# Editing a minibinder against a Haloarcula cupin

Our target was a cupin from Haloarcula.

Target sequence: MSEPLIHRAEDIEYEPVDAADGLEKGVLVGEEQGGGNLAIRRFTLAPGGSVPKHTNEIEHEQYVLSGSYTVGIEGEEYEVEAGDSLHIPAGAVHWYRNEGNEPGAFLCAVPAGDDEIKLQK

Starting minibinder: SKMTPEEIRRMREAYLEMFREMRKGYVRMFKRNGITDPEYREKILRHFDKNKRAFMEAFEEMVRKRNEAS

Backbone model:
Amino acid sequence: MSEPLIHRAEDIEYEPVDAADGLEKGVLVGEEQGGGNLAIRRFTLAPGGSVPKHTNEIEHEQYVLSGSYTVGIEGEEYEVEAGDSLHIPAGAVHWYRNEGNEPGAFLCAVPAGDDEIKLQK
Amino acid sequence: SKMTPEEIRRMREAYLEMFREMRKGYVRMFKRNGITDPEYREKILRHFDKNKRAFMEAFEEMVRKRNEAS
């Protein structure tokens, strides 16, 4: 069950994230791409898009690839731009909002594991 | 199939470069958002360094398993 060492950009399947408005997720490295014990995902947040308040059981390390947008974490708001990094603590309530006219994109690198989104009301 | 020593080295170097850029990204984010408390900055960077370590350990385990598979 060996996976290829290379996962080409044109082969990545991006899918909408049902819990969000205008967010797409692509798995760059995961179990199916030979990553077994680790995952790297790319997210794109469309202009005007948003991700509602939610939590994740595991913490996330994120790196902004392009664009600029607002991230809320535990009641504080942060502006982020390409080249910025974010730490989302496990269980922290967070959300995203792209009020600009350009897409935002970020990487998310985590050790492998269940990364269920738990929406908050 | 097995990874050659050169492939392993290049992949390790690429991940380490990614984490170096991400670490610099924290400094940029702190400046952008007026985060100046040295204790808070250190706390966030410690969490990042711990997660980087866990990720790199997972990478080394993946390499070992791949090179042991037939």
């Amino acid at each position: 069950m060996s996976e290829p060492l290379i996962h080409r950009a044109e082969d990545i399947e991006y899918e909408p994230v049902d819990a969000a408005d205008g967010l797409e997720k692509g798995v760059l490295v995961g179990e199916e791409q030979g990553g077994g014990n680790l995952a790297i995902r790319r997210f794109t947040l469309a202009p005007g898009g948003s991700v509602p308040k939610h939590t994740n059981e595991i913490e996330h390390e994120q790196y902004v690839l392009s664009g600029s947008y607002t991230v809320g974490i535990e009641g504080e708001e942060y502006e982020v731009e390409a080249g910025d990094s974010l730490h989302i603590p496990a269980g922290a309530v967070h959300w995203y909002r792209n009020e600009g006219n350009e897409p935002g994109a970020f990487l998310c690198a985590v050790p492998a594991g269940d990364d269920e989104i738990k929406l908050q009301k | 199939s097995k990874m050659t020593p050169e492939e392993i080295r290049r992949m390790r170097e690429a991940y380490l470069e990614m984490f170096r850029e991400m670490r610099k990204g924290y400094v940029r984010m702190f400046k952008r958002n007026g985060i100046t408390d040295p204790e808070y900055r250190e706390k966030i960077l410690r969490h990042f360094d711990k997660n980087k370590r866990a990720f790199m350990e997972a990478f080394e385990e993946m390499v070992r398993k791949r090179n042991e598979a037939s």

All the structures and binding effects you will meet here were computed, and none was measured.

## Trial 1: E7R+Y15K+Y26K+H47Q

We began with E7R+Y15K+Y26K+H47Q, and the modelled interaction got much weaker. The variant had no reliable pose, so let's look at what was given up. On the binder's first helix, E7 had only grazed target L5, but Y15 had rested on target I40. Binder Y26 had lain against target S85, L86 and H87, hydrogen-bonding to target E61 and to the backbone of L86 and H87. On the second helix, H47 had also touched target H87. Losing two aromatic rings to lysines was plausibly costly, though we could not separate the four edits. The starting sequence remained the working design.

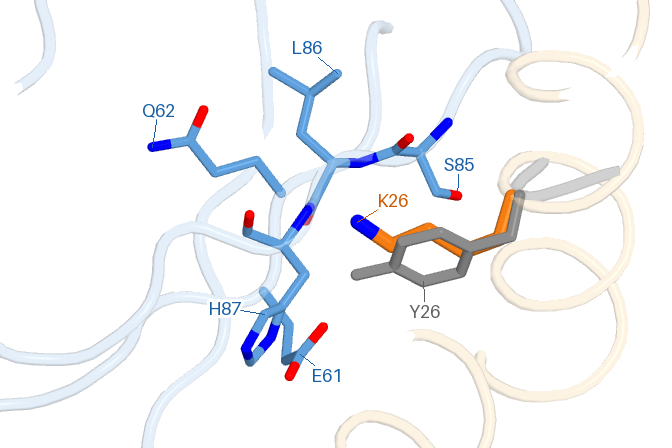
Y26K laid onto the earlier pose near target E61, S85, L86 and H87, with the old side chain gray, the new one orange and target residues blue. These views use one predicted model apiece and draw its polar contacts as dashes; the discussion ignores those that don't recur across predictions.

## Trial 2: Y15T

With Y15T alone, the binder was predicted to bind more weakly, and its placement became uncertain. Threonine is short and branches next to the backbone, so it probably could not cover the greasy side chain of target I40 as the tyrosine ring had. The edit was dropped.

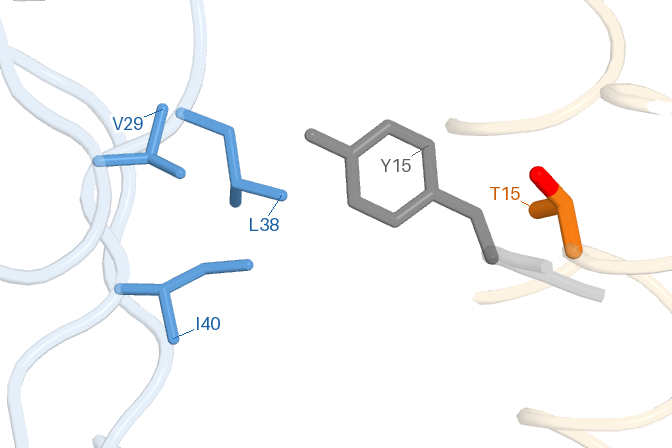
Y15T beside target V29, L38 and I40.

## Trial 3: Y26W+E61A

Y26W+E61A made the modelled interaction far weaker, leaving no trustworthy pose. Be careful with the numbers here: this E61 was the binder's own, a second-helix residue that only brushed target N37. Binder Y26 was the one bonded to target E61. Tryptophan is bulkier and lacks the hydroxyl, so a poor fit beside target S85 to H87 seemed the likelier cause, although neither edit was tried alone. Both were discarded.

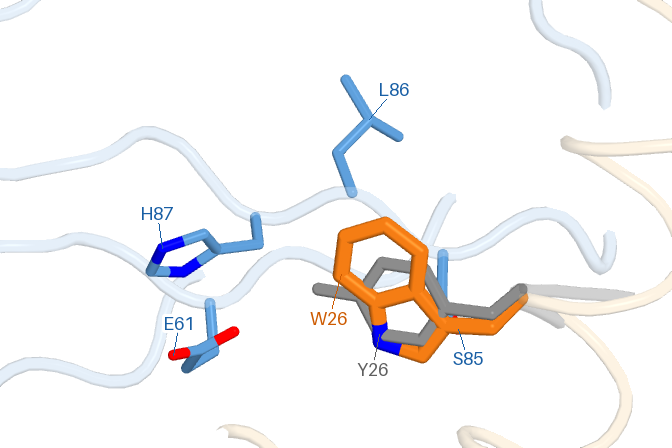
Y26W with target E61, S85, L86 and H87.

## Trial 4: E21L

Next came E21L, which was predicted to bind more weakly than the working design. Binder E21, on the first helix, had leaned on target Y63. You might expect leucine to suit an aromatic neighbour, but the variant could not be placed with confidence, and that one contact did not explain why. Glutamate stayed.

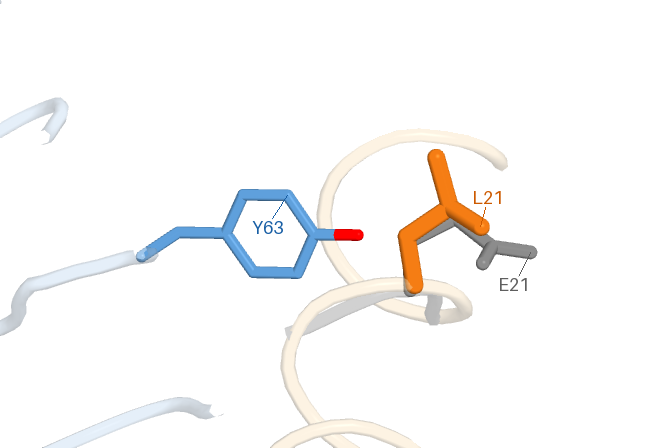
E21L next to target Y63.

## Trial 5: M62I

M62I left the modelled interaction about as strong as before. Late in the binder's second helix, methionine had skimmed target G34, G35 and N37. Isoleucine settled against target L38 instead, while binder N51 stopped packing against target E59. The gain and loss may have cancelled out, and the edit was not carried forward.

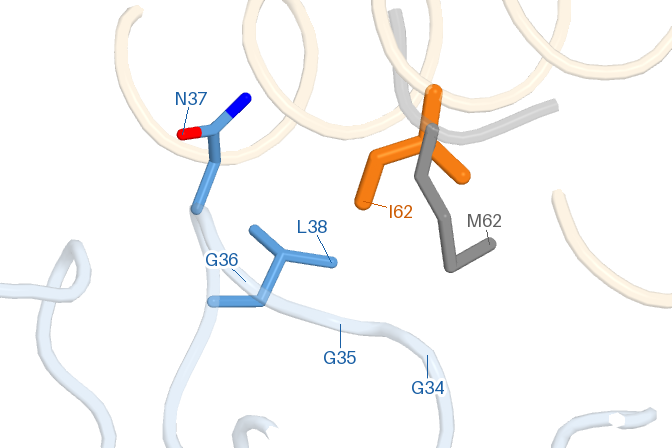
M62I alongside target residues G34 through L38.

## Trial 6: R32K

After R32K, the binder was predicted to bind far more weakly. Binder R32, near the end of the first helix, had stretched along target E79, V80, E81 and D84, forming salt bridges with the last two. The lysine variant had no dependable pose. Why would that be, with the charge preserved? Arginine's broad, flat tip offers several hydrogen-bond donors and can span two carboxylates, which lysine's single amino group probably could not manage here. We kept the arginine.

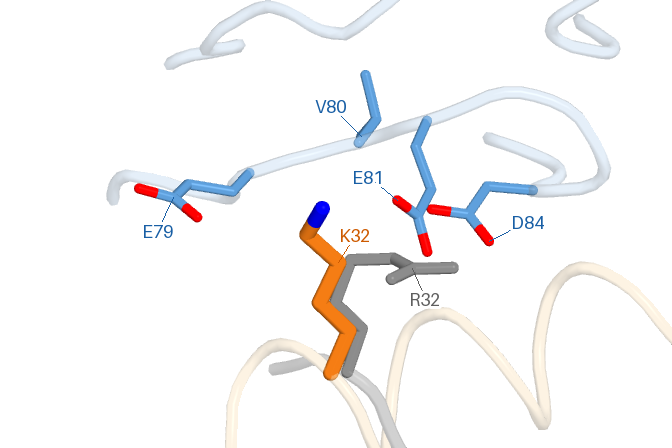
R32K facing target E79, V80, E81 and D84.

## Trial 7: Y15L+Y26L+M29F+M62Y

The modelled interaction got weaker with Y15L+Y26L+M29F+M62Y, and no clear binding arrangement emerged. Leucine replaced both the binder ring on target I40 and the one bonded to target E61, a hydrogen bond that a leucine side chain cannot make. Meanwhile, rigid rings replaced binder M29, which had touched target D84, and the loosely engaged binder M62. Any of these could have contributed, and none was kept.

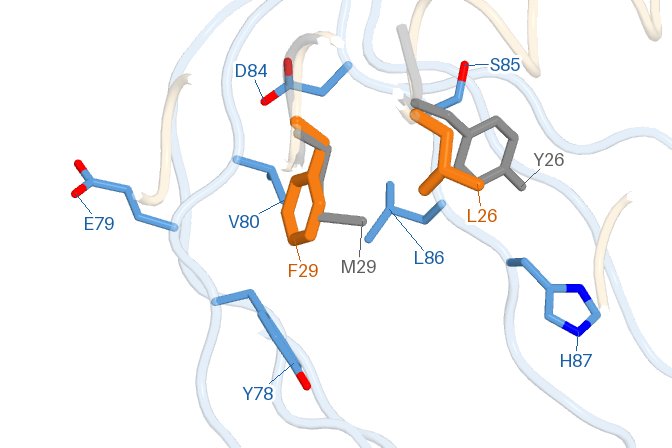
Y26L and M29F near target Y78 to V80 and D84 to H87.

## Trial 8: I44M+H47G

I44M+H47G was predicted to bind more tightly. Both residues sat on the binder's second helix and had pressed against target H87. Afterward, M44 only grazed that histidine, and G47 made just slight contact with it and with target E59 and E61. Elsewhere, binder Y40 gained a hydrogen bond to target Y78, binder M22 lost its packing against target E61 and Q62, and binder N51 lost its hydrogen bond to target E59.

Notice that the gain came with less contact at both edited sites. Perhaps crowding around target H87 was relieved, but the contacts did not settle that, or which edit mattered. This variant became the working design.

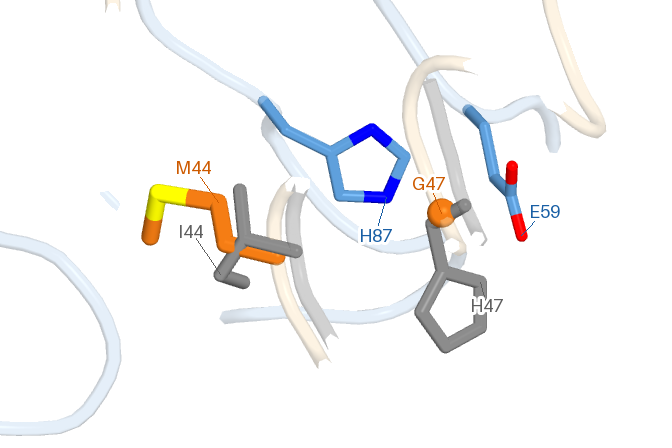
H47G and I44M around target E59 and H87.

## Trial 9: Y26H

With Y26H, the modelled interaction got stronger. The histidine kept the hydrogen bond to target E61 and still lay against target S85, L86 and H87, although the bonds to their backbone disappeared. Binder M29 now reached target Y78, binder R32 shifted its packing from target E79 to D84, and binder N51 lost its hydrogen bond to target E61.

Taken with the lysine, tryptophan and leucine variants, each of which carried other edits, this suggested a site suited to a compact ring that can donate a hydrogen bond. H26 joined the working design.

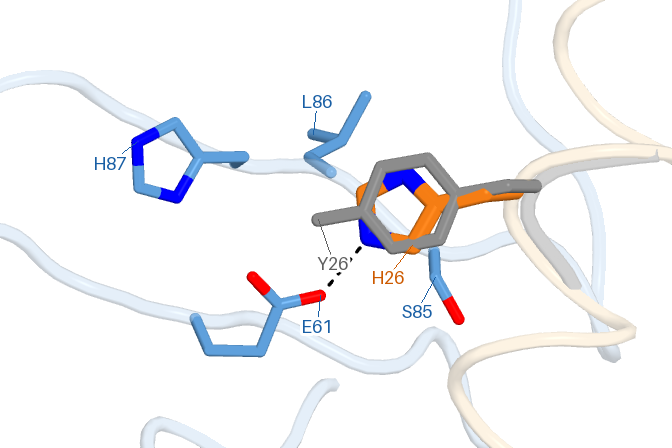
Y26H among target E61, S85, L86 and H87.

## Trial 10: M22H

For M22H, the prediction was much weaker binding. In the middle of the first helix, binder M22 had nestled against target Y63 and made a backbone hydrogen bond with target S85. The histidine variant gave no convincing pose. A rigid, polar ring was probably a poor substitute for a flexible, nonpolar chain that could mould itself to the surface. Methionine was retained.

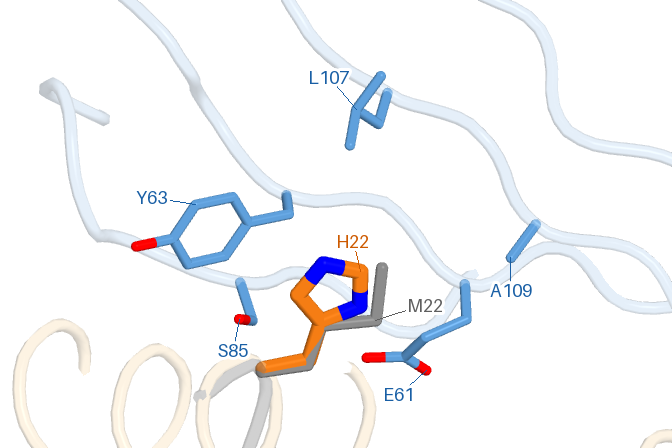
M22H laid onto the earlier pose near target E61, Y63, S85, L107 and A109.

## Trial 11: H26N+F48L+K50H+N51R

H26N+F48L+K50H+N51R weakened the modelled interaction sharply and left the pose in doubt. Three of these binder residues had converged on target E61: H26 bonded to it, while F48 and N51 packed against it from the second helix. N51 also contacted target E59, which binder K50 only brushed. Arginine might look attractive beside two glutamates, but this set also removed two rings and added bulk at position 51. We could not single out a cause, and the working design stood.

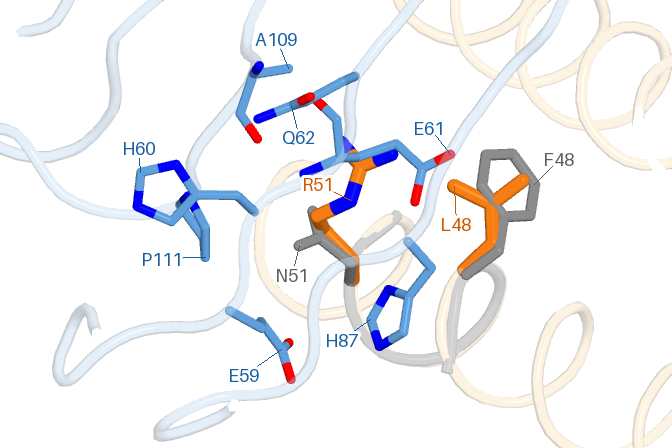
N51R and F48L laid onto the earlier pose near target E59 to Q62, H87, A109 and P111.

## Trial 12: F48I

On its own, F48I was predicted to bind far more weakly. Binder F48 had lain against target E61, and with isoleucine the binder had no well-defined placement. Being hydrophobic was apparently not enough. The broad, flat ring may have filled space that a smaller aliphatic chain could not, or braced the two helices against each other. F48 stayed in place.

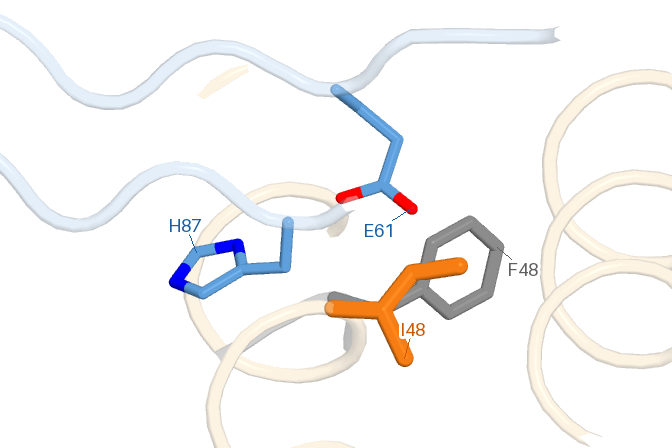
F48I beside target E61 and H87.

## Trial 13: Y15R+Y40F

The modelled interaction became much weaker under Y15R+Y40F, with no pose we could rely on. One edit put a charge where binder Y15 had covered nonpolar target I40. The other stripped the hydroxyl from binder Y40, early in the second helix, which had hydrogen-bonded to target Y78. Either was a plausible liability, and both were set aside.

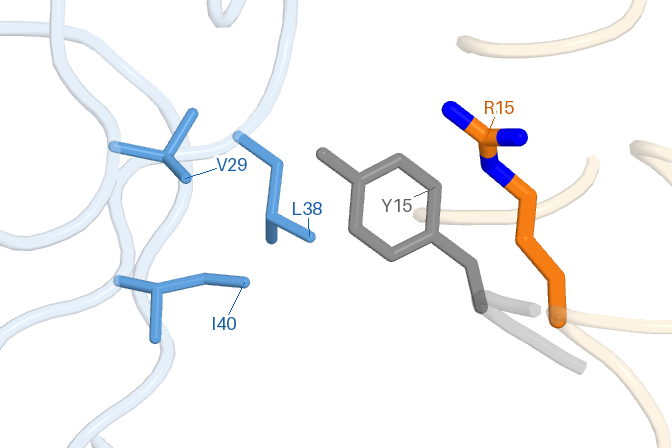
Y15R facing target V29, L38 and I40.

## Trial 14: E7R+Y40Q+F48K+K65D

E7R+Y40Q+F48K+K65D was also predicted to bind much more weakly, and its arrangement on the target was unresolved. Binder E7 had made no lasting contact, and binder K65 had only skimmed target N37. More was at stake at binder Y40, bonded to target Y78, and at binder F48. Lysine could in principle pair with target E61, but losing the phenylalanine had already been costly by itself, which made F48K a reasonable suspect. Nothing was carried forward.

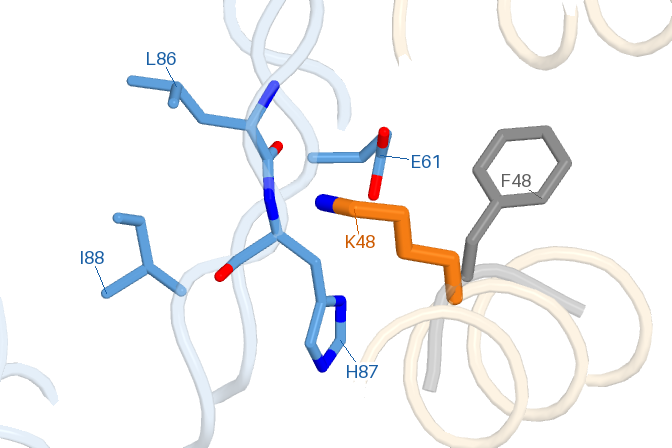
F48K laid onto the earlier pose near target E61, L86, H87 and I88.

## Trial 15: E6Q

E6Q made essentially no difference to the predicted binding. At this position, near the start of the binder's first helix, neither glutamate nor glutamine held a stable contact with the target. Removing the charge presumably had little to act on, and the working design kept E6.

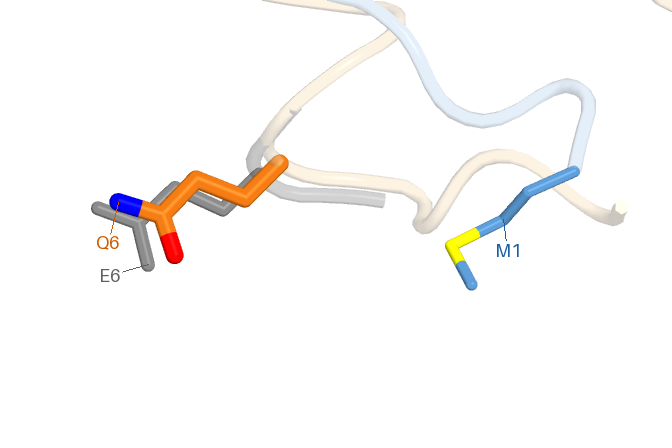
E6Q shown with target M1.

## Trial 16: G25N+R32Y+I35T+F59L

With G25N+R32Y+I35T+F59L, the modelled interaction weakened greatly and no credible pose remained. Binder G25 had made a backbone-to-backbone hydrogen bond with target S85, a close approach that any side chain might obstruct. Tyrosine could not reproduce the salt bridges from binder R32 to target E81 and D84. Binder I35, in the loop between the helices, had rested on target Y78, while binder F59 had only grazed target L38. Given the earlier lysine result, losing R32 might have been enough, though this set could not show it. All four edits were dropped.

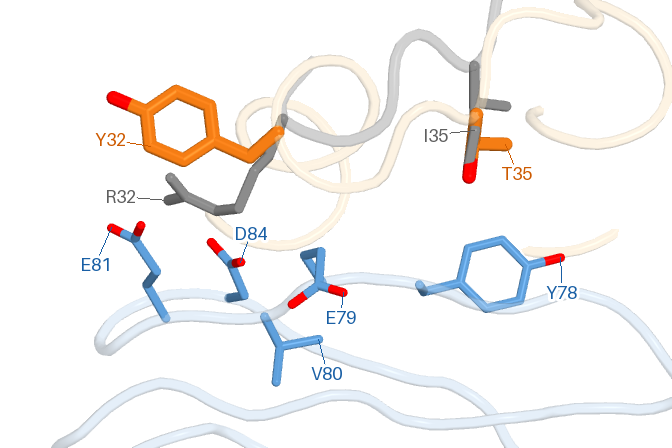
R32Y and I35T laid onto the earlier pose near target Y78 to E81 and D84.

## Trial 17: Y40R

Y40R strengthened the modelled interaction. Like the tyrosine, the binder's new arginine hydrogen-bonded to target Y78, and it added a salt bridge to target E76. Other binder residues adjusted too: M44 came to rest on target Y78, M22 regained target E61 and N51 met target H87, while R32 lost its packing against target D84. A long, positive hydrogen-bond donor seemed well matched to this acidic edge of the target. R40 entered the working design.

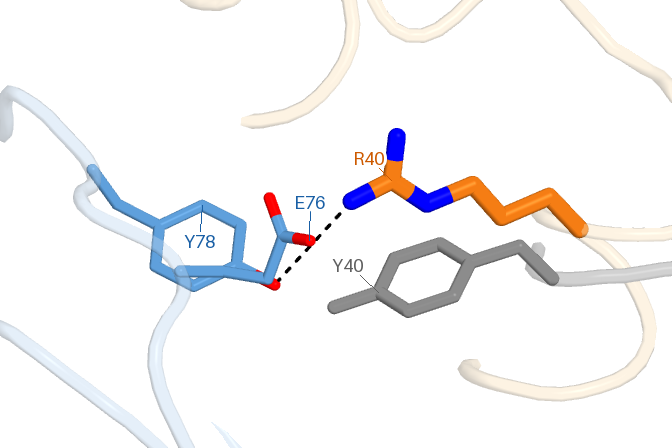
Y40R with target E76 and Y78.

## Trial 18: K2P+Y15F+N51M+K65E

K2P+Y15F+N51M+K65E was predicted to bind more tightly than the working design. Binder N51 had touched target E59 and H87, and methionine kept those contacts while extending to target E61, A109 and V110. Binder F15 kept the ring on target I40 and added V29. Position 2 still had no persistent contact, and position 65 still only brushed target N37. Elsewhere, binder M11 gained target I6, and binder M62 exchanged target G34 for L5.

Wider nonpolar packing at positions 15 and 51 was the natural explanation, although no edit was isolated. All four were carried forward.

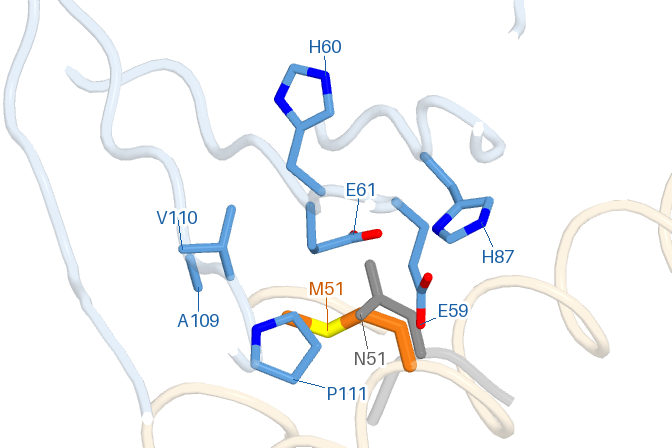
N51M among target E59 to E61, H87 and A109 to P111.

## Trial 19: E21H+N33S+R40G+F59L

E21H+N33S+R40G+F59L made the modelled interaction far weaker, and the binder could no longer be placed reliably. Binder N33 had lain against target Y78 and bonded to the backbone of target E79, a reach that serine may have lacked. Glycine removed the hydrogen bond from binder R40 to that same Y78. Binder F59 had by now settled on target L38, whereas binder E21 only skimmed target Y63 and S85. Disturbing two partners of Y78 was plausibly costly, but the blame could not be divided. The working design was unchanged.

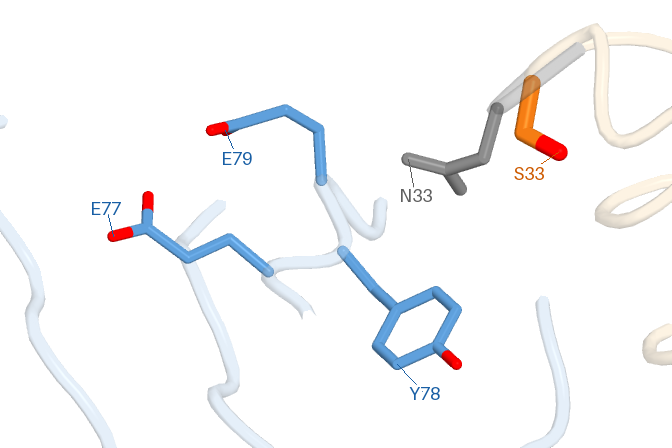
N33S laid onto the earlier pose near target E77, Y78 and E79.

## What this target wants from a binder

The best design came from trial 18 and carried K2P+Y15F+Y26H+Y40R+I44M+H47G+N51M+K65E. It was predicted to bind far more tightly than the starting design, with a confidently modelled interface.

Final sequence: SPMTPEEIRRMREAFLEMFREMRKGHVRMFKRNGITDPERREKMLRGFDKMKRAFMEAFEEMVRERNEAS

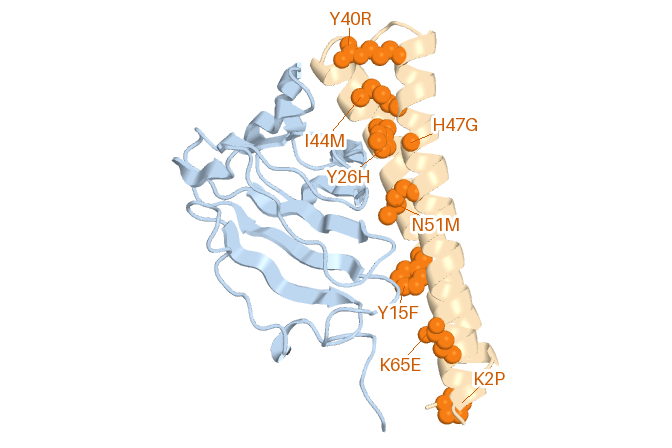
The whole final complex, with the target pale blue, the binder pale orange and the side chains that differ from the start as orange spheres.

So what should you take away? The predictions favored nonpolar coverage of target V29, L38, I40 and A109 to P111, supplied by binder F15, M18, M51, F55 and F59. Position 15 appeared to need an aromatic ring, and position 51 accommodated a long, flexible, uncharged chain.

Around target E61, Y63 and S85 to H87, they favored methionine at binder position 22, a compact hydrogen-bonding ring at 26 and phenylalanine at 48. Binder G25 lay close against the target's strand, and M44 with G47 did better than the original pair beside target H87.

Along the acidic edge, they favored arginine at binder position 32, bridging target E81 and D84, and at 40, where the bond to target Y78 persisted in the final model although the E76 salt bridge did not. Binder M29, N33, I35 and M44 also gathered around that tyrosine.

Finally, the predictions argued against a short or charged residue at binder position 15, leucine at 21 and histidine at 22. They also warned against substitutions that merely look conservative: lysine for R32 kept the charge, isoleucine for F48 kept the hydrophobicity, and each made the modelled interaction much weaker.